Biochemist: The target is a DUF3574 domain-containing protein from Pseudomonadota.

Target sequence: MNYNPQMARVILYFGLDRINKPQVTEEEWHKFLTEEITPNFPIGLTVTHGRGQYKAASGTLYDEDTKVLEIIYEHNSETDALIEDIRSSFKRQYDQESVLRVDSMAVASW

Starting minibinder sequence: SMRLYQLEVDSLDVEPEGDGKRVVADMSLYDEDGEELESNRVEFTSDSDVEWDIQFEAGDVFIEWLQEQ

Structural biologist: All structures and binding outcomes here are computed predictions, not measurements.

Biochemist: Would L to D at position 66 of the binder tighten or loosen its grip?

Structural biologist: Loosen it, the prediction says. L66, on the binder's helix, rests against the target's Y3, while the variant has no reliable placement. A charged aspartate is probably a poor partner for that aromatic ring. The starting design remains the baseline, our best so far.

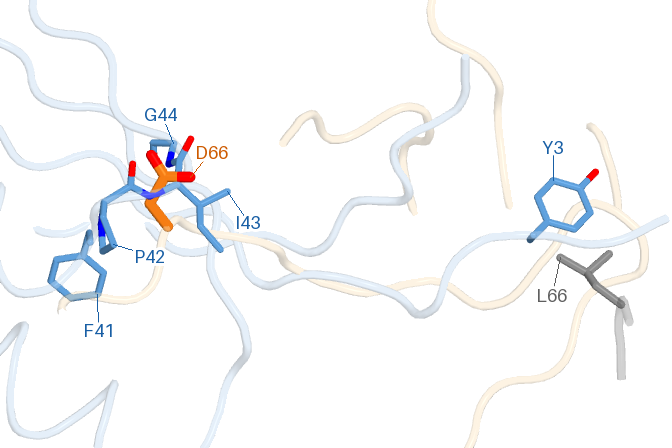
L to D at position 66, laid onto the earlier pose near target Y3, with the old side chain gray, the new one orange and target residues blue. Throughout, dashed lines are the polar contacts of just the one model drawn; some don't hold up in repeat predictions, and the text doesn't count them.

Biochemist: Is L to F at position 7 likely to hurt the interaction?

Structural biologist: Yes, it likely does. L7, in the binder's first strand, lies against target Q6 and M105 and makes a backbone hydrogen bond with M105. Phenylalanine leaves the binding mode uncertain, perhaps because its ring is too bulky here.

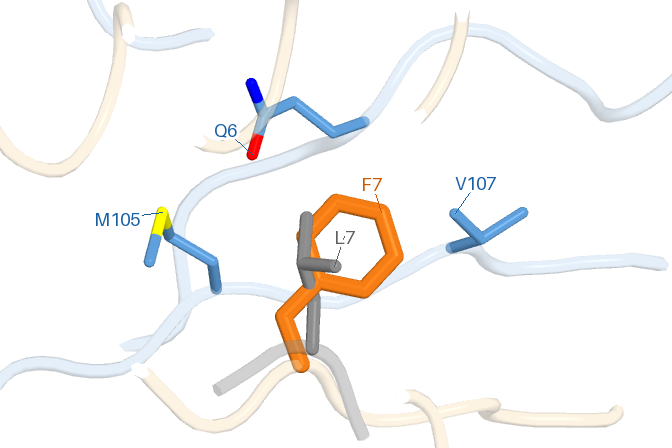
L to F at position 7, with target Q6, M105 and V107.

Biochemist: Does F to Y at position 56 gain or lose affinity?

Structural biologist: It gains predicted affinity. This helix residue sits against target Q6, M7, A8, H75 and M105, and its backbone hydrogen-bonds to Q6. Tyrosine keeps all that and adds hydrogen bonds to the backbone of Q6 and H75, so its hydroxyl seems to find polar partners without disturbing the ring. Y56 enters the baseline.

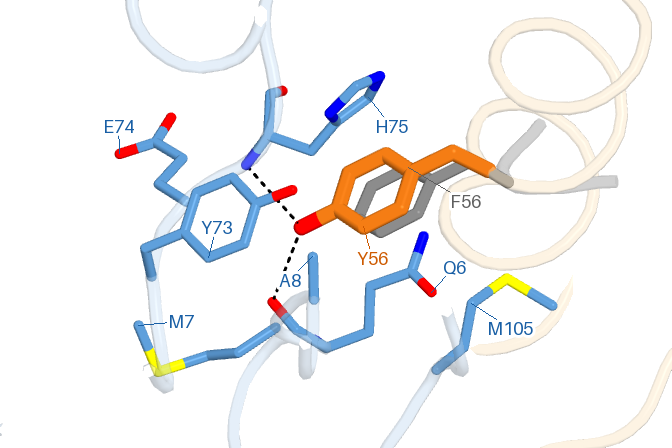
F to Y at position 56, with target Q6, M7, A8, H75 and M105.

Biochemist: Imagine this new baseline with L to F at position 7. How would its affinity compare?

Structural biologist: It is predicted to be lower. Again no dependable pose replaces leucine's contacts with target Q6 and M105, so Y56 does not appear to rescue the larger ring.

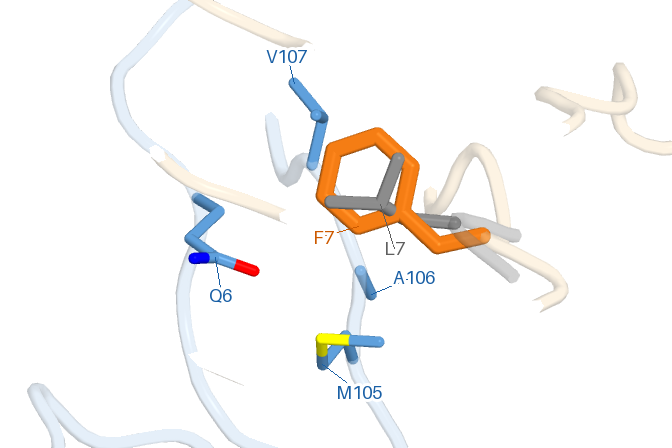
L to F at position 7, with target Q6 and M105 to V107.

Biochemist: Would Q to F at position 6, with L to V at position 7, tighten or loosen the grip?

Structural biologist: Tighten it greatly, by prediction. The binder's Q6 only grazes target S104 and M105, whereas F6 lies against target R9. V7 keeps the backbone bond and packing with M105, and trades target Q6 for A106. Binder I63 also gains contact with target V107. Valine favors strands and may let the chains sit closer, but neither mutation is isolated. Both join the baseline.

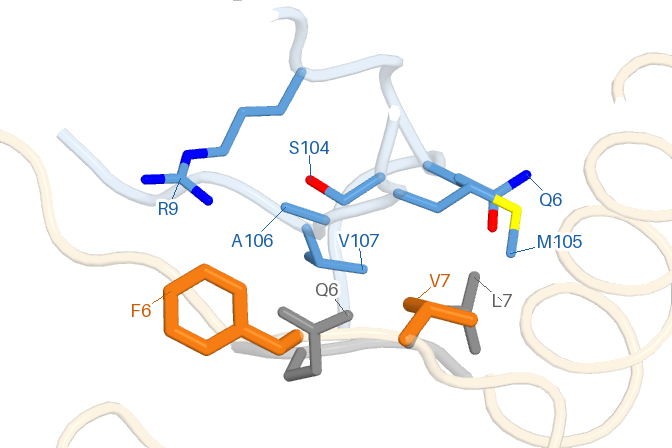
Q to F at position 6 and L to V at position 7, with target R9, M105 and A106.

Biochemist: Are M to L at position 2, R to K at position 3 and Q to R at position 55 together likely to hurt?

Structural biologist: No, the interaction probably stays the same. In the binder's opening loop, M2 touches target I72, A108 and W110, while L2 keeps only W110. K3 preserves the backbone pairing with target S109, and helix position 55 merely brushes target M105 either way. The baseline stands.

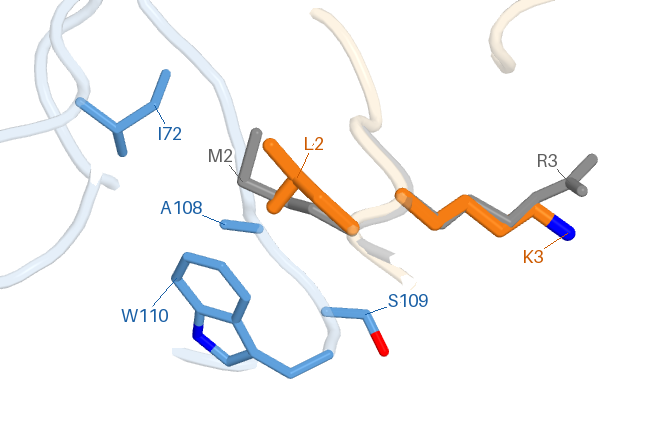
M to L at position 2 and R to K at position 3, with target I72, A108, S109 and W110.

Biochemist: Does R to K at position 3 alone gain or lose affinity?

Structural biologist: Neither; predicted affinity is about the same. This strand residue bonds to target S109 through its backbone, which either positively charged residue can supply. The baseline keeps R3.

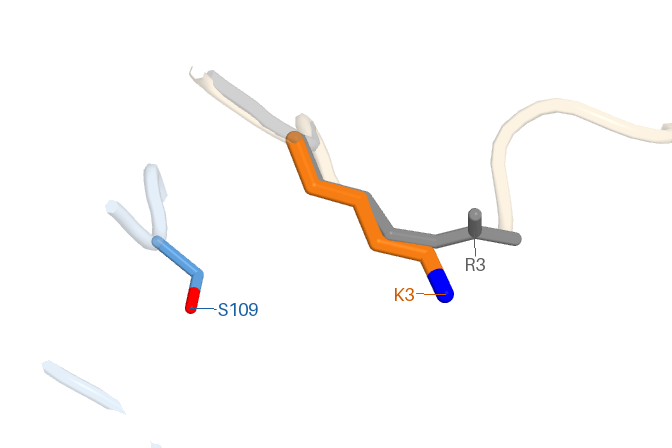
R to K at position 3, with target S109.

Biochemist: Imagine V to L at position 9 together with Y to V at position 56. How would affinity compare?

Structural biologist: Much lower, as modelled, with no trustworthy pose. Binder V9 hardly reaches target M105, whereas Y56 is extensively engaged. Losing its ring and hydroxyl is the likelier cause, though this step cannot separate the mutations.

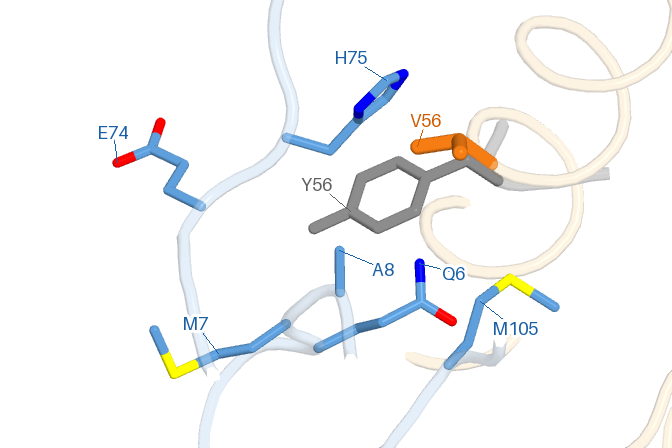
Y to V at position 56, laid onto the earlier pose near target Q6, M7, A8, H75 and M105.

Biochemist: Would R to E at position 3, F to V at position 6 and V to A at position 7 tighten or loosen the grip?

Structural biologist: The prediction is a far looser grip and no settled placement. In the baseline, these strand residues engage target S109, R9, M105 and A106. Reversing a charge and shrinking the hydrophobic side chains could each contribute, so none takes the blame alone.

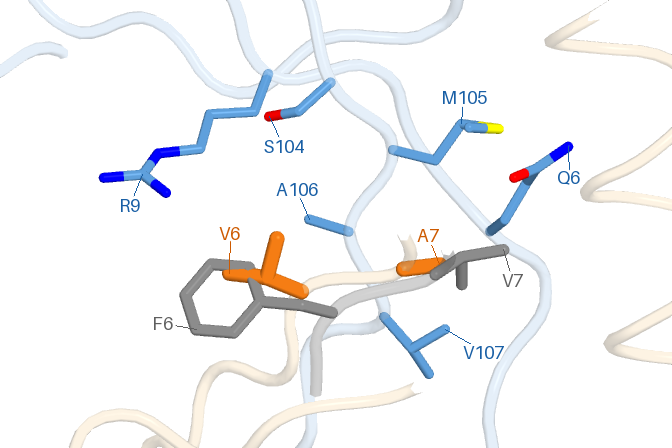
F to V at position 6 and V to A at position 7, with target R9, M105 and A106.

Biochemist: Is M to L at position 2 by itself likely to hurt?

Structural biologist: No, predicted binding hardly changes. Leucine gives up target I72 and A108 but stays on W110, while binder Y5 gains packing against target V107. These shifts may offset each other. The baseline keeps M2.

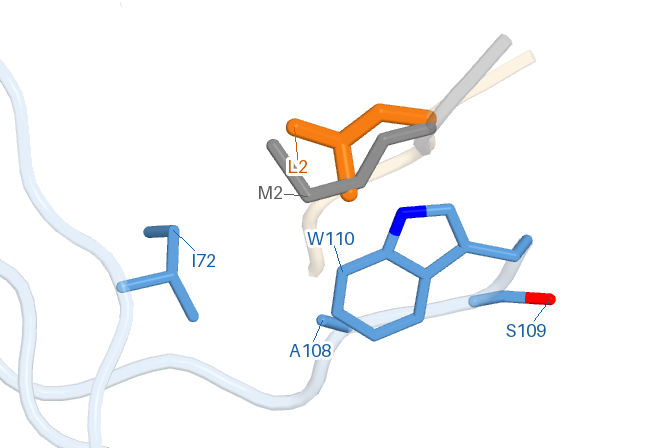
M to L at position 2, with target I72, A108 and W110.

Biochemist: Does Q to K at position 67 gain or lose affinity?

Structural biologist: It loses predicted affinity. Q67, on the helix, hydrogen-bonds to the backbone of target Y3, while lysine only leans on that residue. The amide's bond seems worth more than the replacement packing.

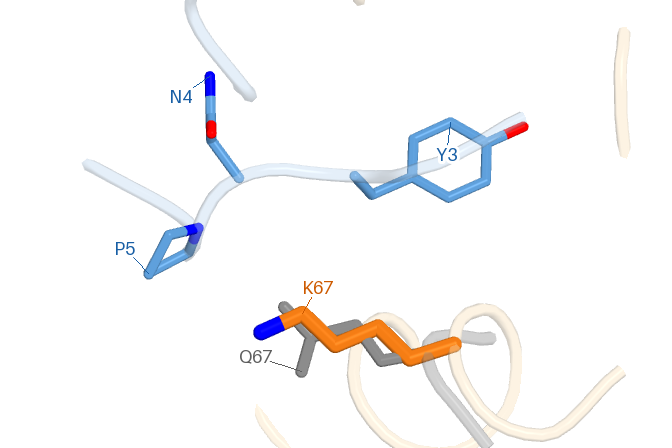
Q to K at position 67, with target Y3, N4 and P5.

Biochemist: Imagine only Y to K at position 56. How would affinity compare?

Structural biologist: It is expected to be far lower, and the pose becomes unreliable. A flexible, charged lysine presumably cannot replace the flat ring among target M7, A8, H75 and M105. This mutation stands alone, so position 56 itself matters.

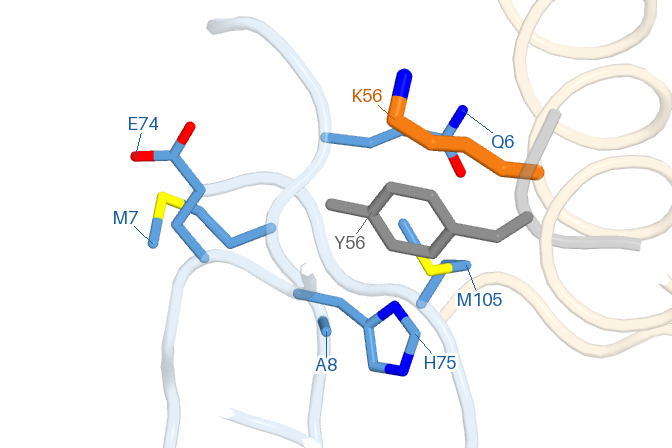
Y to K at position 56, with target M7, A8, H75 and M105.

Biochemist: Would D to A at position 53, with Y to A at position 56, tighten or loosen the grip?

Structural biologist: Loosen it sharply, according to the prediction, which finds no convincing pose. Alanines can supply neither the hydrogen bond from binder D53 to target H75 nor tyrosine's broad packing. How the loss divides between them is unknown.

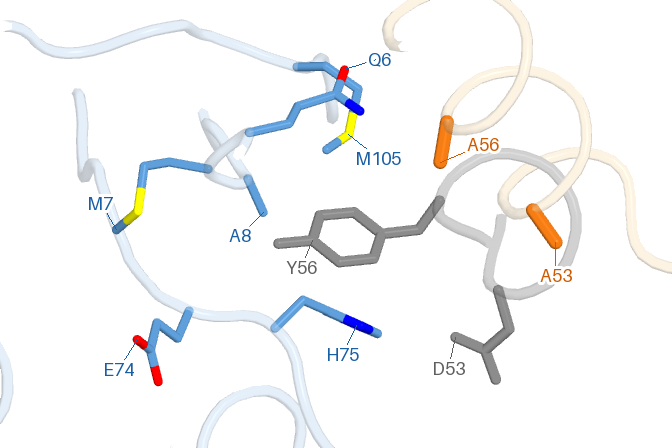
D to A at position 53 and Y to A at position 56, with target Q6, H75 and M105.

Biochemist: Is E to S at position 38, with Y to R at position 56, likely to hurt?

Structural biologist: Yes, likely a great deal, and the placement is uncertain. E38, in the binder's third strand, only skims target Y3. Given the lysine result, I suspect the arginine, although it is not isolated.

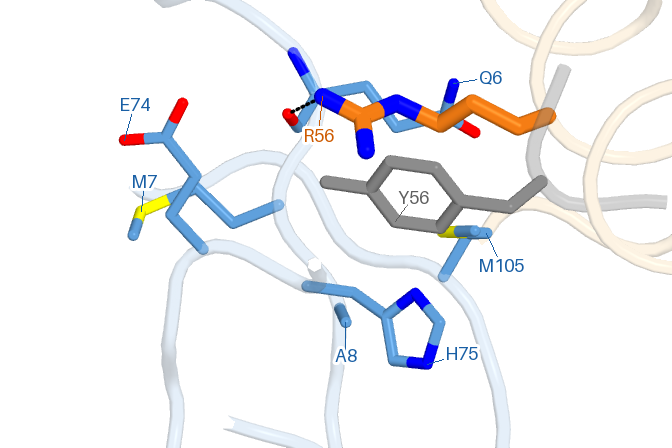
Y to R at position 56, with target Q6, M7, A8, H75 and M105.

Biochemist: Does D to E at position 53 gain or lose affinity?

Structural biologist: It loses a lot of predicted affinity. The helix aspartate hydrogen-bonds to target H75, whereas glutamate scarcely meets it. The charge is unchanged, so the extra methylene probably puts the carboxylate out of position.

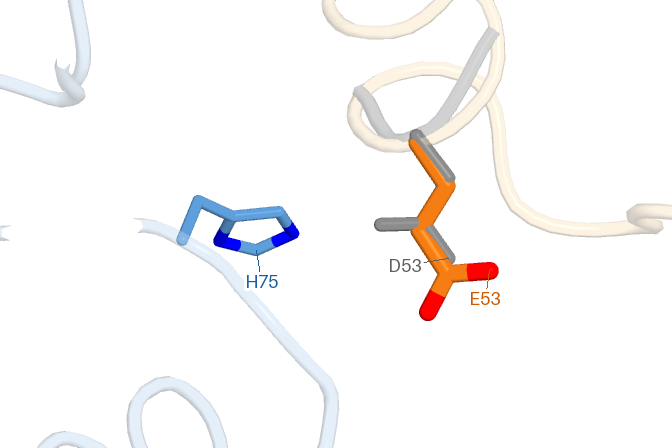
D to E at position 53, with target H75.

Biochemist: Imagine only L to I at position 4. How would affinity compare?

Structural biologist: Lower, in the prediction. L4, in the first strand, nestles against target I72 and A108. Isoleucine makes only glancing contact with target E70, A106 and V107, and new packing between binder Y5 and V107 does not compensate. Branching nearer the backbone seems to spoil the fit, so L4 stays.

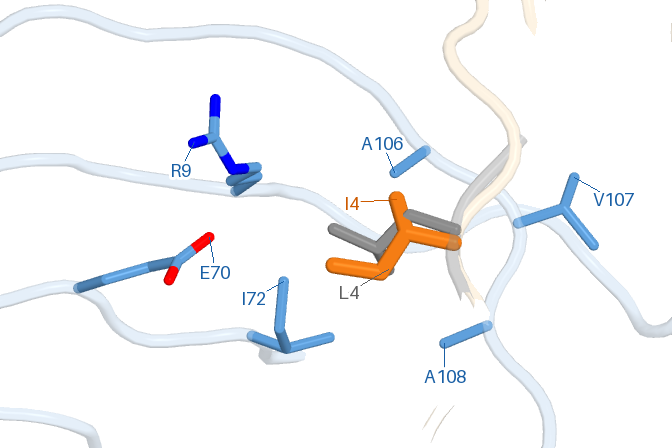
L to I at position 4, with target E70, I72 and A106 to A108.

Biochemist: Would M to L at position 2, R to K at position 3 and F to P at position 6 tighten or loosen the grip?

Structural biologist: They are predicted to tighten it. L2 retains only target W110, and K3 keeps the backbone bond with S109. P6 gives up target R9 and lightly touches M105 and A106, while binder L4 gains packing on target A106, and Y5 on V107. L2 and K3 are each neutral alone, which points toward proline, perhaps by reshaping the strand, but proline is never tested alone. All three enter the baseline.

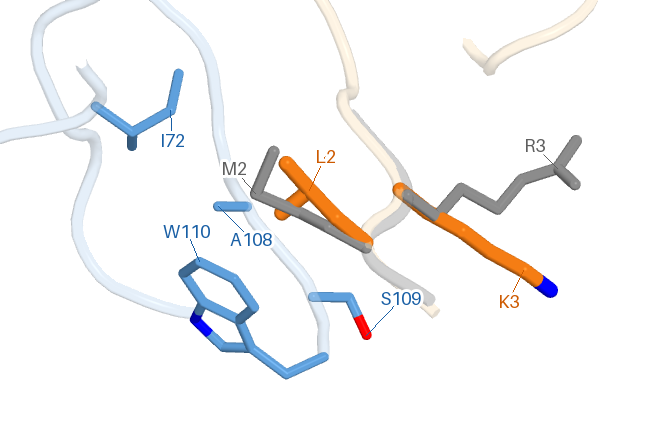
M to L at position 2 and R to K at position 3, with target I72, A108, S109 and W110.

Biochemist: Which design is best overall?

Structural biologist: That one, carrying L2, K3, P6, V7 and Y56. It is predicted to bind far better than the starting design, with a confidently modelled interface.

Final sequence: SLKLYPVEVDSLDVEPEGDGKRVVADMSLYDEDGEELESNRVEFTSDSDVEWDIQYEAGDVFIEWLQEQ

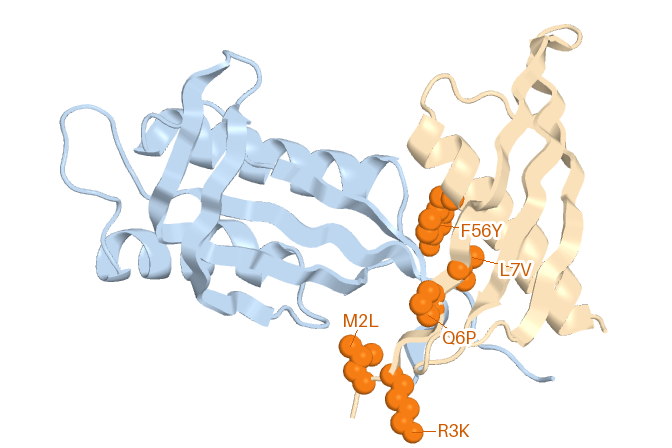
The final complex, with the target pale blue, the binder pale orange and side chains that differ from the start as orange spheres.

Biochemist: What does this target want from a binder?

Structural biologist: The predictions favor a strand whose positions 3, 5 and 7 pair by backbone with target S109, V107 and M105. Leucine suits position 4, and a compact valine fits position 7. Position 2 accepts methionine or leucine, and position 3 arginine or lysine. Position 6 need not contact target R9, since the best design has proline there.

On the helix, they favor tyrosine at 56, aspartate at 53 for target H75, and leucine at 66 and glutamine at 67 for target Y3. Binder L29, W52, D60 and I63 also make contacts but are never varied.

They argue against isoleucine at 4, phenylalanine at 7, glutamate at 53, aspartate at 66 and lysine at 67. Every variant lacking an aromatic ring at 56 is also predicted to bind far worse.